# Antibody Fv designs against a Collinsella DNA methyltransferase

Target, a DNA methyltransferase from Collinsella (possibly a single domain): MGKVLDEDLVYEILSVVAEIPAGCVASYGQIARLIGREKNSRLVGAVLSEADRYGDYPCHRVVNHAGRLAPNFPDQRALLTEEGVAFRDNGCVDMKKHQWNE

Starting Fv, numbered sequentially along each chain: VH: EVQLVESGGGLVQPGGSLKLSCAASGFTFSLLEIHWVRQASGKGLEWVGRIKLKVFNYATAYAASMRGRLTISRDDSKNTAFLQMNSLKSDDTAMYYCVITRVLDPLQWGQGTLVTVSS VL: DIVMTQSPLSLSVTPGEPASISCRSSQSVVTRSGVTILEWYLQKPGQSPQPLIYLVSKRASGVPDRFSGSGSGTDFTLKIIRVEAEDAGTYYCMQGSHVPYTFGQGTRLEIK

Predicted starting complex, target first:
Amino acid sequence: MGKVLDEDLVYEILSVVAEIPAGCVASYGQIARLIGREKNSRLVGAVLSEADRYGDYPCHRVVNHAGRLAPNFPDQRALLTEEGVAFRDNGCVDMKKHQWNE
Amino acid sequence: EVQLVESGGGLVQPGGSLKLSCAASGFTFSLLEIHWVRQASGKGLEWVGRIKLKVFNYATAYAASMRGRLTISRDDSKNTAFLQMNSLKSDDTAMYYCVITRVLDPLQWGQGTLVTVSS
Amino acid sequence: DIVMTQSPLSLSVTPGEPASISCRSSQSVVTRSGVTILEWYLQKPGQSPQPLIYLVSKRASGVPDRFSGSGSGTDFTLKIIRVEAEDAGTYYCMQGSHVPYTFGQGTRLEIK
Repeated sequence: MGKVLDEDLVYEILSVVAEIPAGCVASYGQIARLIGREKNSRLVGAVLSEADRYGDYPCHRVVNHAGRLAPNFPDQRALLTEEGVAFRDNGCVDMKKHQWNE
Repeated sequence: EVQLVESGGGLVQPGGSLKLSCAASGFTFSLLEIHWVRQASGKGLEWVGRIKLKVFNYATAYAASMRGRLTISRDDSKNTAFLQMNSLKSDDTAMYYCVITRVLDPLQWGQGTLVTVSS
Repeated sequence: DIVMTQSPLSLSVTPGEPASISCRSSQSVVTRSGVTILEWYLQKPGQSPQPLIYLVSKRASGVPDRFSGSGSGTDFTLKIIRVEAEDAGTYYCMQGSHVPYTFGQGTRLEIK
């Protein structure tokens, strides 16, 4: 938004996001836990909403814990489908099949 | 400005051991993926190994020819990475570079430290 | 191990003329994340390598726009539109997509 993000936080989050394999997804909370900020999954969301400023990262592979897609990311479903990601009837990613094992 | 300073090179006998250090400044050290690359005199570049960030449990990887003889480690509180080399052979003689990257940035190279393995 | 093969191994270029260096990988250099980590480095005599190109086609900081990279799959190219005297040295391609990371054998560029 209009706030200044800490560059170190951005690179820490993007370091994890860059490792998510094609065909897998990670949750915001999963990423927050991996970087030691377990209670701050909103920070992950804030970084990813501005990730285009930092490069071409696979942000489409990040979903919430239930597998819900980001509402401001209209191409996300198509990108995940191209990678073979399955969706449940409610439109969420099948997390049992696709959640990154980290 | 990013600066990388390798140290610990020198003359060592075959079968000996040596520990190289790499001190980095200008970036937050804990966010750097750290590699070692070597170059024998008049030869090409050879990747030796790397160590990942804390978030990846400092996972290491090594070139097959070096596996079992090398240990890469880091101390983020001291902004320093290390390359422990054991059972050194004469064909390990080379300039050893500390090399860093941040996420998908290109590699940035130190000046190198010379290791000479000779009887 | 992925073998990176450069061509030519040596070339001599008149200042102001173009140069082109090919790098071919023995297999795909695309990560499991779908990223192609293919890079080009210049090593001048007595110096450590310096970055030129990363992610196939992005110029590193401070690199003049006469340098460009391209390619996909297993075939990659570094081009210099108008070679200058300061461009002399050995050029290496490198794949950083699969462990062990591997370099091409180098291409020596001389200025006539």

All structures and outcomes are computed rather than measured, and each effect comes from comparing predicted interfaces.

## CDR-L1 and the heavy chain loops

Design 1 changes light serine 33 to leucine, and predicted affinity is far lower than for the starting Fv, the initial baseline. Ser33 hydrogen bonds to the backbone of target Ala18 and Ile20, while its own backbone bonds to target Arg61. With leucine, no reliable complex is predicted. A side chain lying this close to the target's backbone probably has little room to grow.

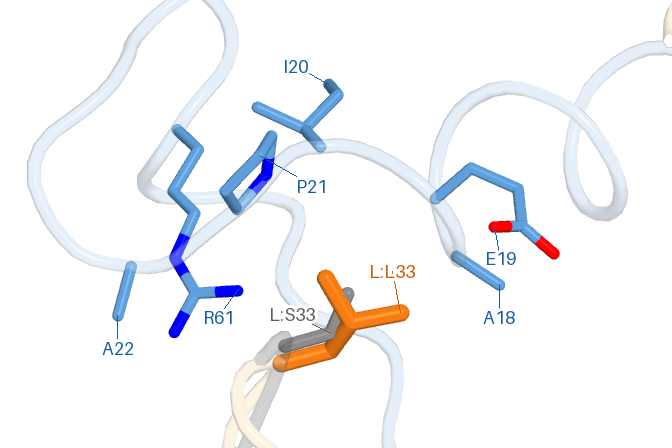
Light serine 33 to leucine near target Ala18, Ile20 and Arg61, with the old side chain gray, the new one orange and target residues blue. Throughout, dashed lines are the polar contacts of just the one model drawn; the text follows the consensus of the predictions, so the two can differ.

Design 2 combines heavy leucine 53 to tyrosine, valine 55 to phenylalanine and phenylalanine 56 to tyrosine with light serine 33 to glutamine. It ranks far lower. In the baseline, heavy Leu53 grazes target Ser15, Val55 rests against Val16 and Leu34, and Phe56 covers Ser15 and Glu19. Every replacement is larger, so crowding is plausible, but the model cannot place this variant with confidence.

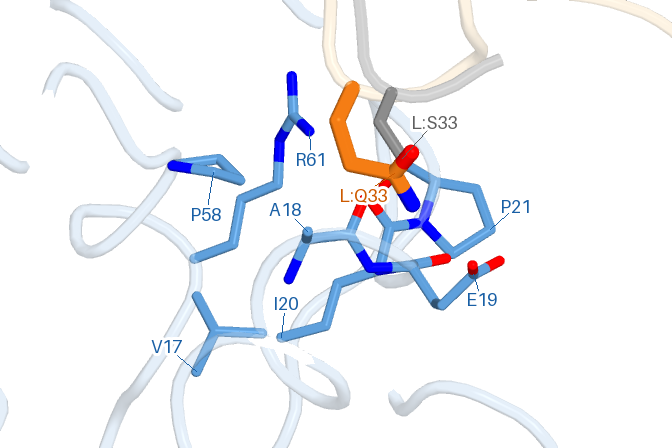
Light serine 33 to glutamine, laid onto the baseline pose near target Ala18, Ile20 and Arg61.

Design 3, light serine 33 to tryptophan, is predicted to bind far worse. No dependable binding mode emerges. Tryptophan can donate a hydrogen bond, but its rigid double ring is unlikely to fit where serine meets the target backbone.

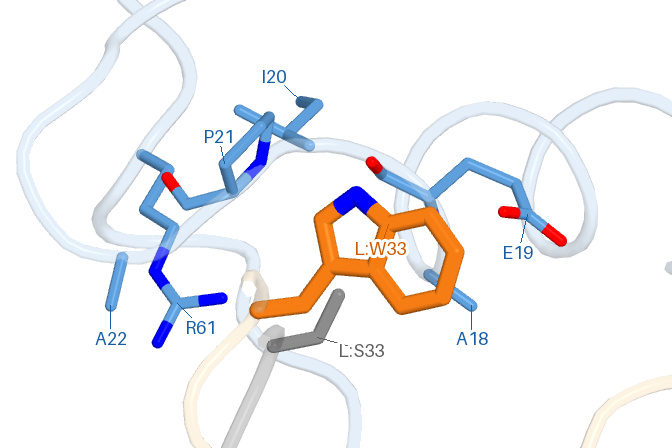
Light serine 33 to tryptophan beside target Ala18 through Ala22 and Arg61.

Design 4 takes heavy leucine 31 to methionine, arginine 102 to aspartate and leucine 104 to isoleucine, plus light serine 33 to arginine. The set is predicted to weaken binding greatly, and the pose is uncertain. Heavy Leu31 normally touches target Asp8 and Glu12, Leu104 touches Tyr57, and Arg102 forms a salt bridge with Glu7. Aspartate could repel Glu7, and light Arg33 could repel target Arg61, though neither effect is isolated.

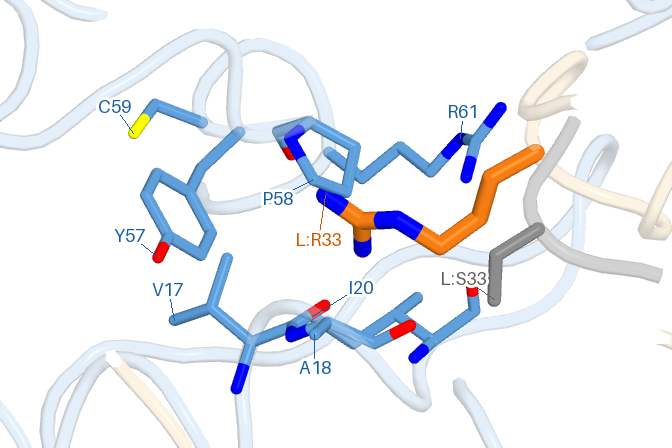
Light serine 33 to arginine, superimposed on the baseline pose near target Ala18, Tyr57 and Arg61.

Design 5 pairs heavy valine 103 to tryptophan with light serine 33 to threonine, and ranks far below the baseline. Heavy Val103 nestles among target Tyr11, Leu14, Ser15 and Tyr57, a largely hydrophobic site that tryptophan may overfill. Without a trustworthy structure, that remains an inference.

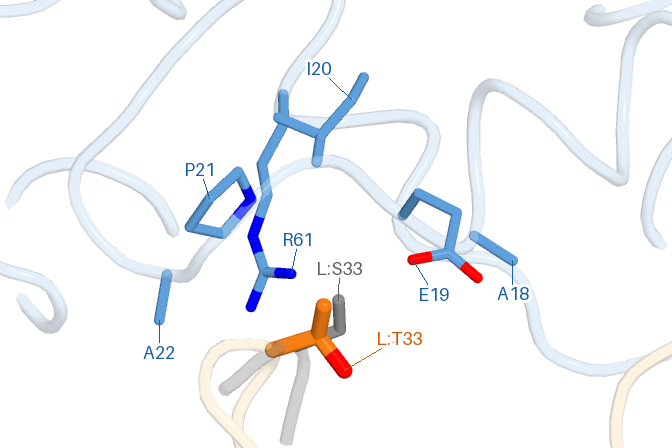
Light serine 33 to threonine next to target Ala18, Glu19, Ile20 and Arg61.

Design 6 changes heavy phenylalanine 56 to tyrosine and arginine 102 to tryptophan, along with light arginine 32 to lysine and serine 33 to proline. Predicted affinity is much lower, and the complex is unresolved. Light residues 32 and 33 use their backbones to bond with target Ala22 and Arg61, an arrangement proline could distort. Tryptophan also removes the charge facing target Glu7.

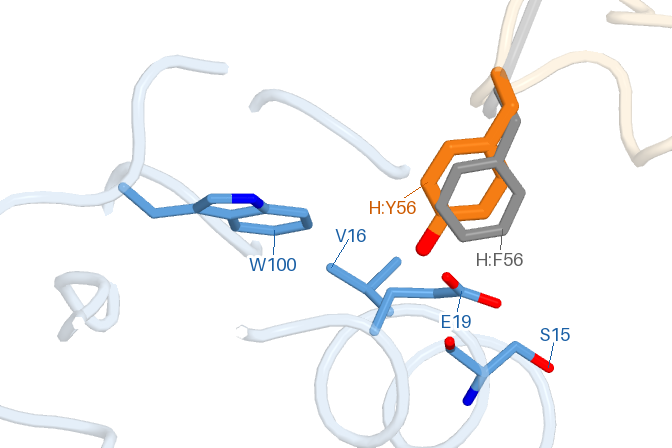
Heavy phenylalanine 56 to tyrosine, laid onto the baseline pose near target Ser15, Val16 and Glu19.

Design 7, heavy valine 55 to asparagine with light serine 33 to threonine, is predicted to bind worse. Heavy Asn55 touches target Ile35 instead of Val16 and Leu34, and its polar amide seems a poor match for these hydrophobic residues. Light Thr33 keeps the backbone bond to target Arg61 but trades serine's other bonds for contact with Glu19. Since threonine still permits a defined complex here, heavy Trp103 is the likelier cause of the larger drop in design 5.

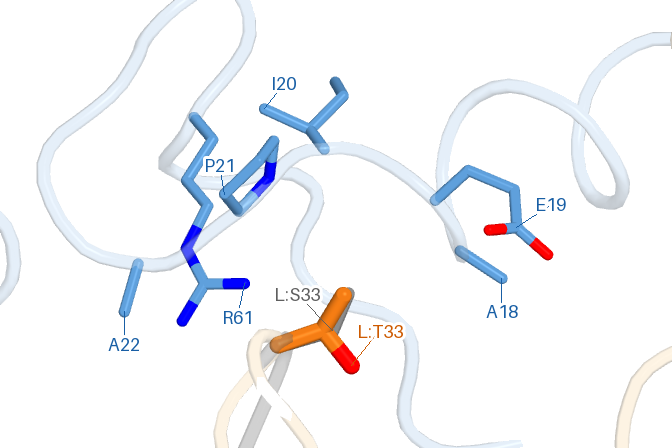
Light serine 33 to threonine among target Ala18 through Ala22 and Arg61.

Design 8 substitutes heavy leucine 31 to lysine and arginine 102 to leucine, and light arginine 32 to phenylalanine and serine 33 to lysine. It ranks much lower, with no credible placement on the target. The heavy chain gives up its charged partner for target Glu7, and light 33 again receives a long, positive side chain near target Arg61. Either could contribute.

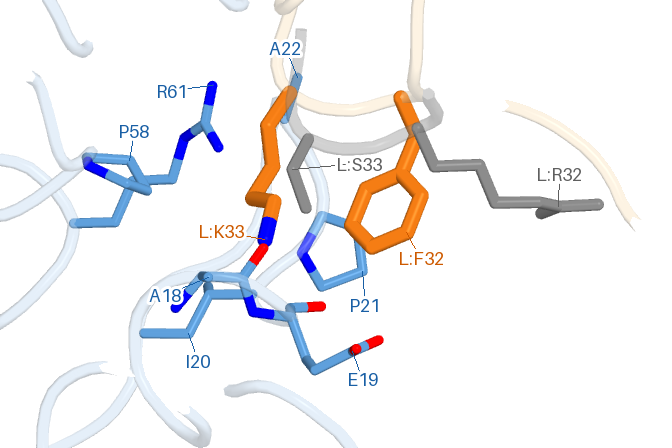
Light serine 33 to lysine and arginine 32 to phenylalanine, overlaid on the baseline pose near target Pro21, Ala22 and Arg61.

Design 9 changes heavy threonine 28 to tyrosine and arginine 102 to alanine, with light arginine 32 to lysine and serine 33 to glycine. Predicted affinity is far lower, and the model settles on no pose. The substitutions remove the threonine that hydrogen bonds to target Asp8 and the arginine that reaches Glu7 and Tyr11. Glycine cannot crowd the target, although it might loosen CDR-L1; its own effect is unknown.

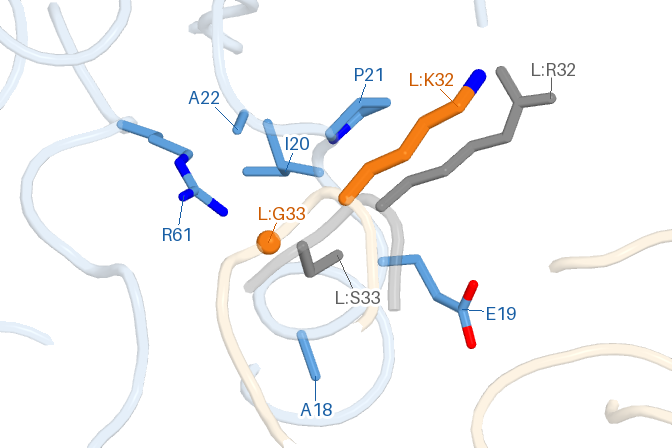
Light serine 33 to glycine and arginine 32 to lysine, laid onto the baseline pose beside target Ala18 through Ala22.

Design 10, light serine 33 to alanine, is predicted to strengthen binding and becomes the baseline. Ala33 loses the hydrogen bonds to target Ala18 and Ile20 but keeps the backbone bond to Arg61. The contacts alone do not explain the gain. Possibly a methyl group fits this tight spot without the cost of stripping water from a hydroxyl.

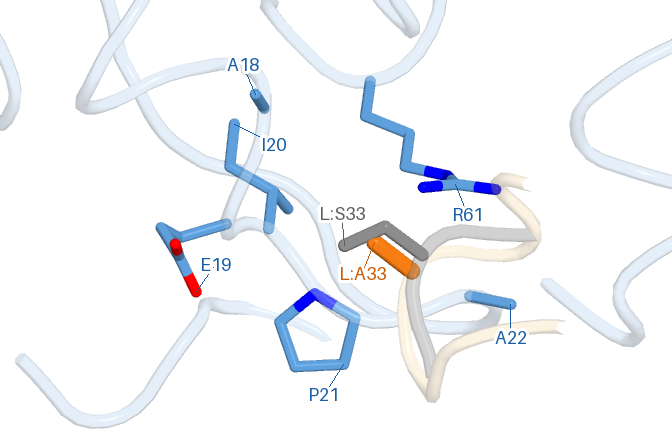
Light serine 33 to alanine near target Ala18, Ile20 and Arg61.

## The heavy chain and the target's acidic helical face

Design 11 changes heavy leucine 31 to lysine, and is predicted to bind much worse. Leu31 lies against target Asp8 and Glu12, so a positive charge might seem suitable, yet no convincing complex forms in the model. Leucine probably supplies a fit against the carbon portions of those side chains, or support for its own loop, that lysine cannot.

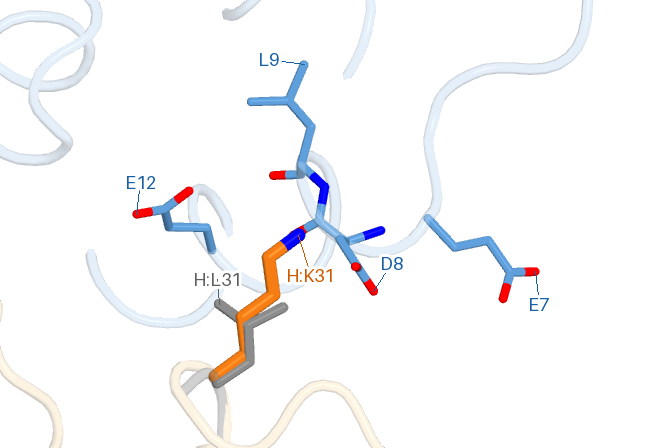
Heavy leucine 31 to lysine, superimposed on the baseline pose near target Asp8 and Glu12.

Design 12 combines heavy threonine 28 to lysine with heavy lysine 52 to serine, and ranks lower. Lys28 still touches target Asp8, but loses the hydrogen bond and forms no salt bridge. Ser52 has no lasting target contact, whereas lysine paired with Glu19. A new hydrogen bond from heavy Asp105 to target Tyr11 apparently does not offset these losses.

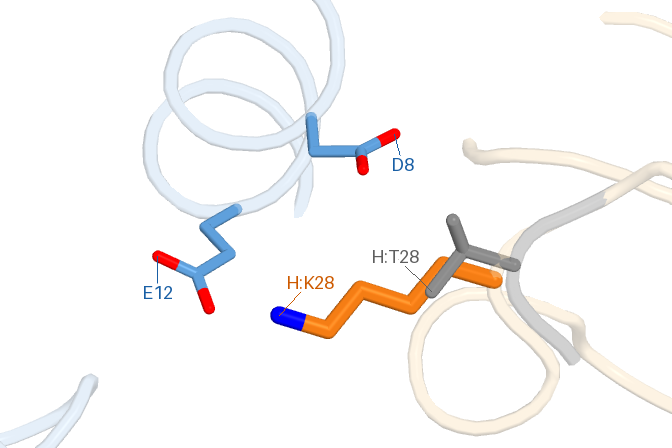
Heavy threonine 28 to lysine beside target Asp8 and Glu12.

## CDR-H3 and the surrounding loops

Design 13 changes heavy lysine 52 to arginine, tyrosine 58 to phenylalanine and leucine 104 to glutamine, plus light valine 35 to threonine. Predicted affinity is higher, and all four substitutions enter the baseline. Heavy Arg52 preserves the salt bridge to target Glu19, while Phe58 stays off the target, as tyrosine did. Heavy Leu104 has no steady contact in design 10, but Gln104 hydrogen bonds to the backbone of target Asp56 and lies against Asp56 and Tyr57. Light Thr35 now brushes Asp56 too.

Elsewhere, heavy Asp105 gains a hydrogen bond and close contact with target Tyr11, and light Arg32 meets target Pro21. Heavy Val55 loses target Val16, and light Lys58 loses a salt bridge to target Asp56. Glutamine's reach to an exposed loop backbone is an attractive explanation, but the gain belongs to the whole set.

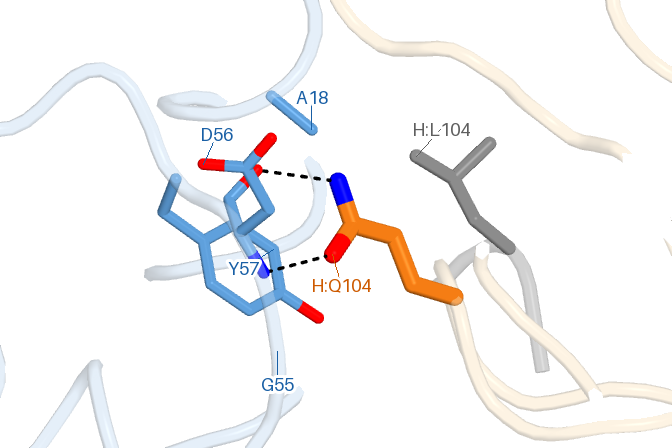
Heavy leucine 104 to glutamine near target Gly55, Asp56 and Tyr57.

Design 14, heavy arginine 102 to glutamine, is predicted to weaken binding. Gln102 still lies against target Tyr11, but the shorter, neutral side chain loses the salt bridge to Glu7. Close contacts also disappear between heavy Gln104 and target Asp56, heavy Asp105 and target Tyr11, and light Arg32 and target Pro21. Arginine may therefore help seat the wider interface.

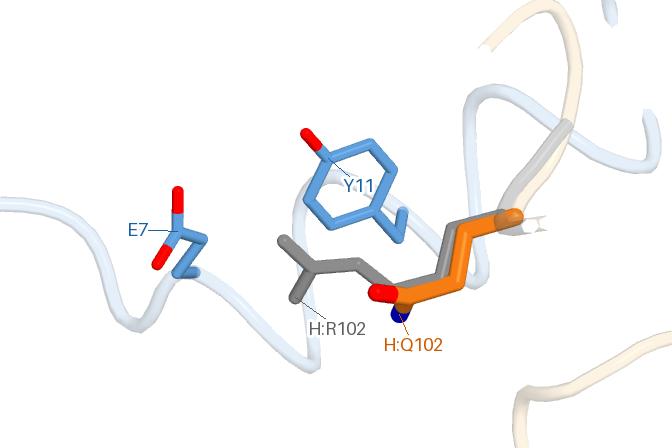
Heavy arginine 102 to glutamine beside target Glu7 and Tyr11.

Design 15 changes heavy leucine 31 to isoleucine, leucine 53 to phenylalanine, phenylalanine 56 to leucine and arginine 102 to tryptophan. It ranks far lower and yields no reliable structure. Besides removing the charge near target Glu7, it reshapes the side chains facing Asp8, Glu12, Ser15 and Glu19. Keeping those side chains hydrophobic appears insufficient here, though no single cause can be identified.

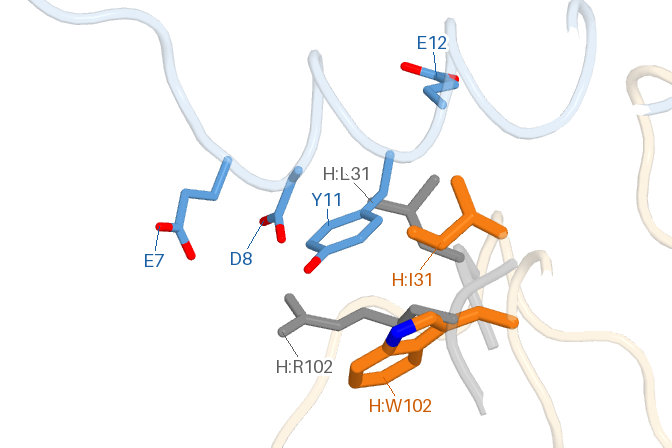
Heavy leucine 31 to isoleucine and arginine 102 to tryptophan near target Glu7, Asp8, Tyr11 and Glu12.

Design 16, heavy aspartate 105 to glutamate with light isoleucine 37 to tyrosine, is predicted to bind better and replaces the baseline. Heavy Glu105 keeps both the hydrogen bond and the close contact with target Tyr11. Light 37 has no steady target contact before or after. Heavy Gln104 no longer presses against target Asp56, and light Leu55 leaves target Gly55. These contacts do not account for the gain, which might reflect glutamate's longer reach or tyrosine supporting nearby loops.

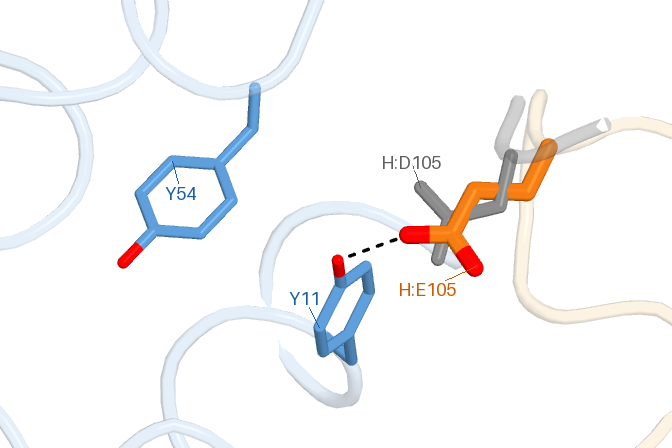
Heavy aspartate 105 to glutamate near target Tyr11 and Tyr54.

Design 17 takes heavy valine 55 to leucine, phenylalanine 56 to tyrosine and arginine 102 to phenylalanine, with light arginine 32 to tyrosine. Predicted affinity is far lower, and the binding mode is uncertain. In this baseline, heavy Val55 fits against target Val16, Leu34 and Ile35, so enlarging it and neighboring Phe56 may crowd CDR-H2. Losing heavy Arg102 at target Tyr11, or light Arg32 at target Pro21, could also matter.

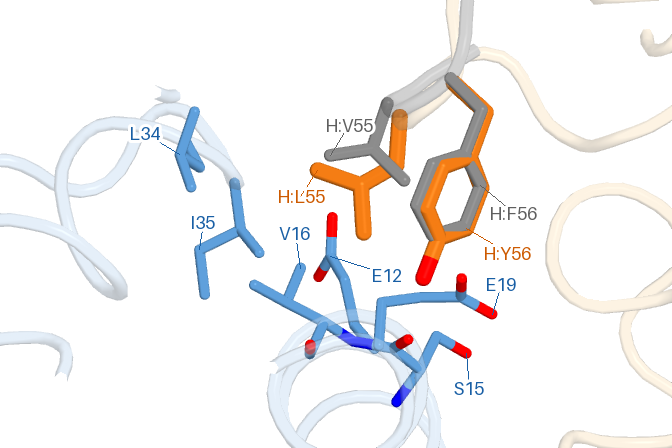
Heavy valine 55 to leucine and phenylalanine 56 to tyrosine, laid onto the baseline pose near target Ser15, Val16, Glu19 and Leu34.

Design 18 changes heavy valine 55 to glutamine, valine 103 to isoleucine and glutamate 105 to leucine, plus light alanine 33 to phenylalanine. It is predicted to bind far worse, with no well-defined complex. Heavy Gln55 brings polarity to a hydrophobic patch, Ile103 adds bulk near target Leu14, and Leu105 cannot make glutamate's bond to target Tyr11. Light Phe33 is also large for its site. Their separate effects are unresolved.

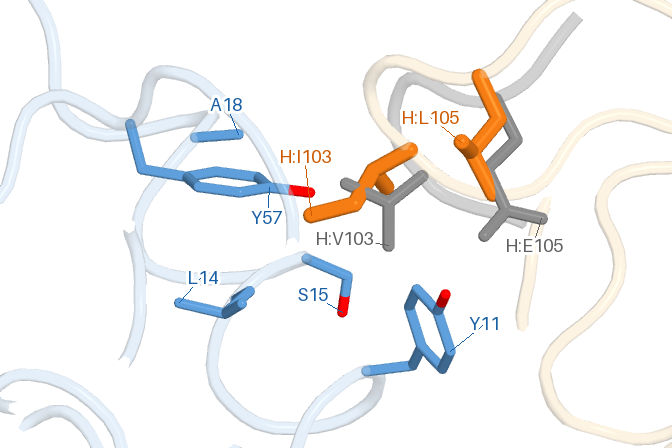
Heavy valine 103 to isoleucine and glutamate 105 to leucine near target Tyr11, Leu14, Ser15 and Tyr57.

## The interface as a whole

Design 16 is the overall best, ranking far above the start with a confidently predicted interface. It carries heavy Arg52, Phe58, Gln104 and Glu105, and light Ala33, Thr35 and Tyr37.

Its sequence: VH: EVQLVESGGGLVQPGGSLKLSCAASGFTFSLLEIHWVRQASGKGLEWVGRIRLKVFNFATAYAASMRGRLTISRDDSKNTAFLQMNSLKSDDTAMYYCVITRVQEPLQWGQGTLVTVSS VL: DIVMTQSPLSLSVTPGEPASISCRSSQSVVTRAGTTYLEWYLQKPGQSPQPLIYLVSKRASGVPDRFSGSGSGTDFTLKIIRVEAEDAGTYYCMQGSHVPYTFGQGTRLEIK

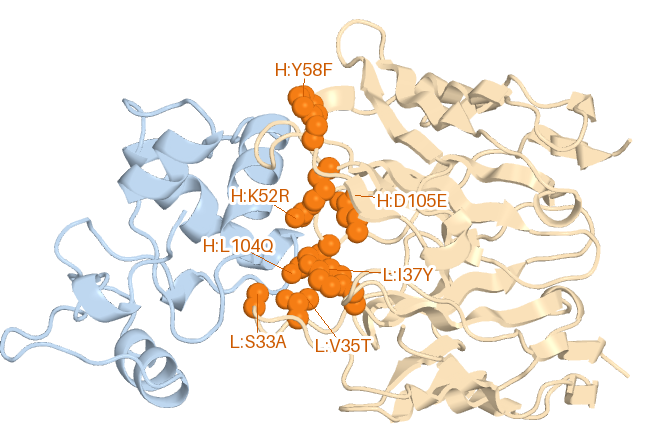
The final complex, with the target pale blue, the binder pale orange and side chains that differ from the start as orange spheres.

The predictions favor a compact hydrophobic side chain at heavy 103, where valine sits among target Tyr11, Leu14, Ser15 and Tyr57. Heavy Val55 suits the Val16, Leu34 and Ile35 patch, with heavy Phe56 covering Ser15 and Glu19. Alternatives at these positions all rank lower, but were tested only in combinations.

Around that core, the predictions favor specific polar partners: heavy Thr28 for target Asp8, a positive heavy 52 for Glu19, heavy Gln104 for the Asp56 backbone, and an acidic heavy 105 for Tyr11. Light Lys58 pairs with target Asp56 again in the final model. Heavy Arg102 outranks glutamine, although it finally contacts only Tyr11, so the Glu7 salt bridge may not be its whole contribution.

On CDR-L1, the predictions favor preserving the backbone bonds from light 32 and 33 to target Ala22 and Arg61, with a small side chain at 33, preferably alanine. The clearest things to avoid are bulk at light 33 and lysine in place of heavy Leu31, despite the acidic target residues beside that leucine.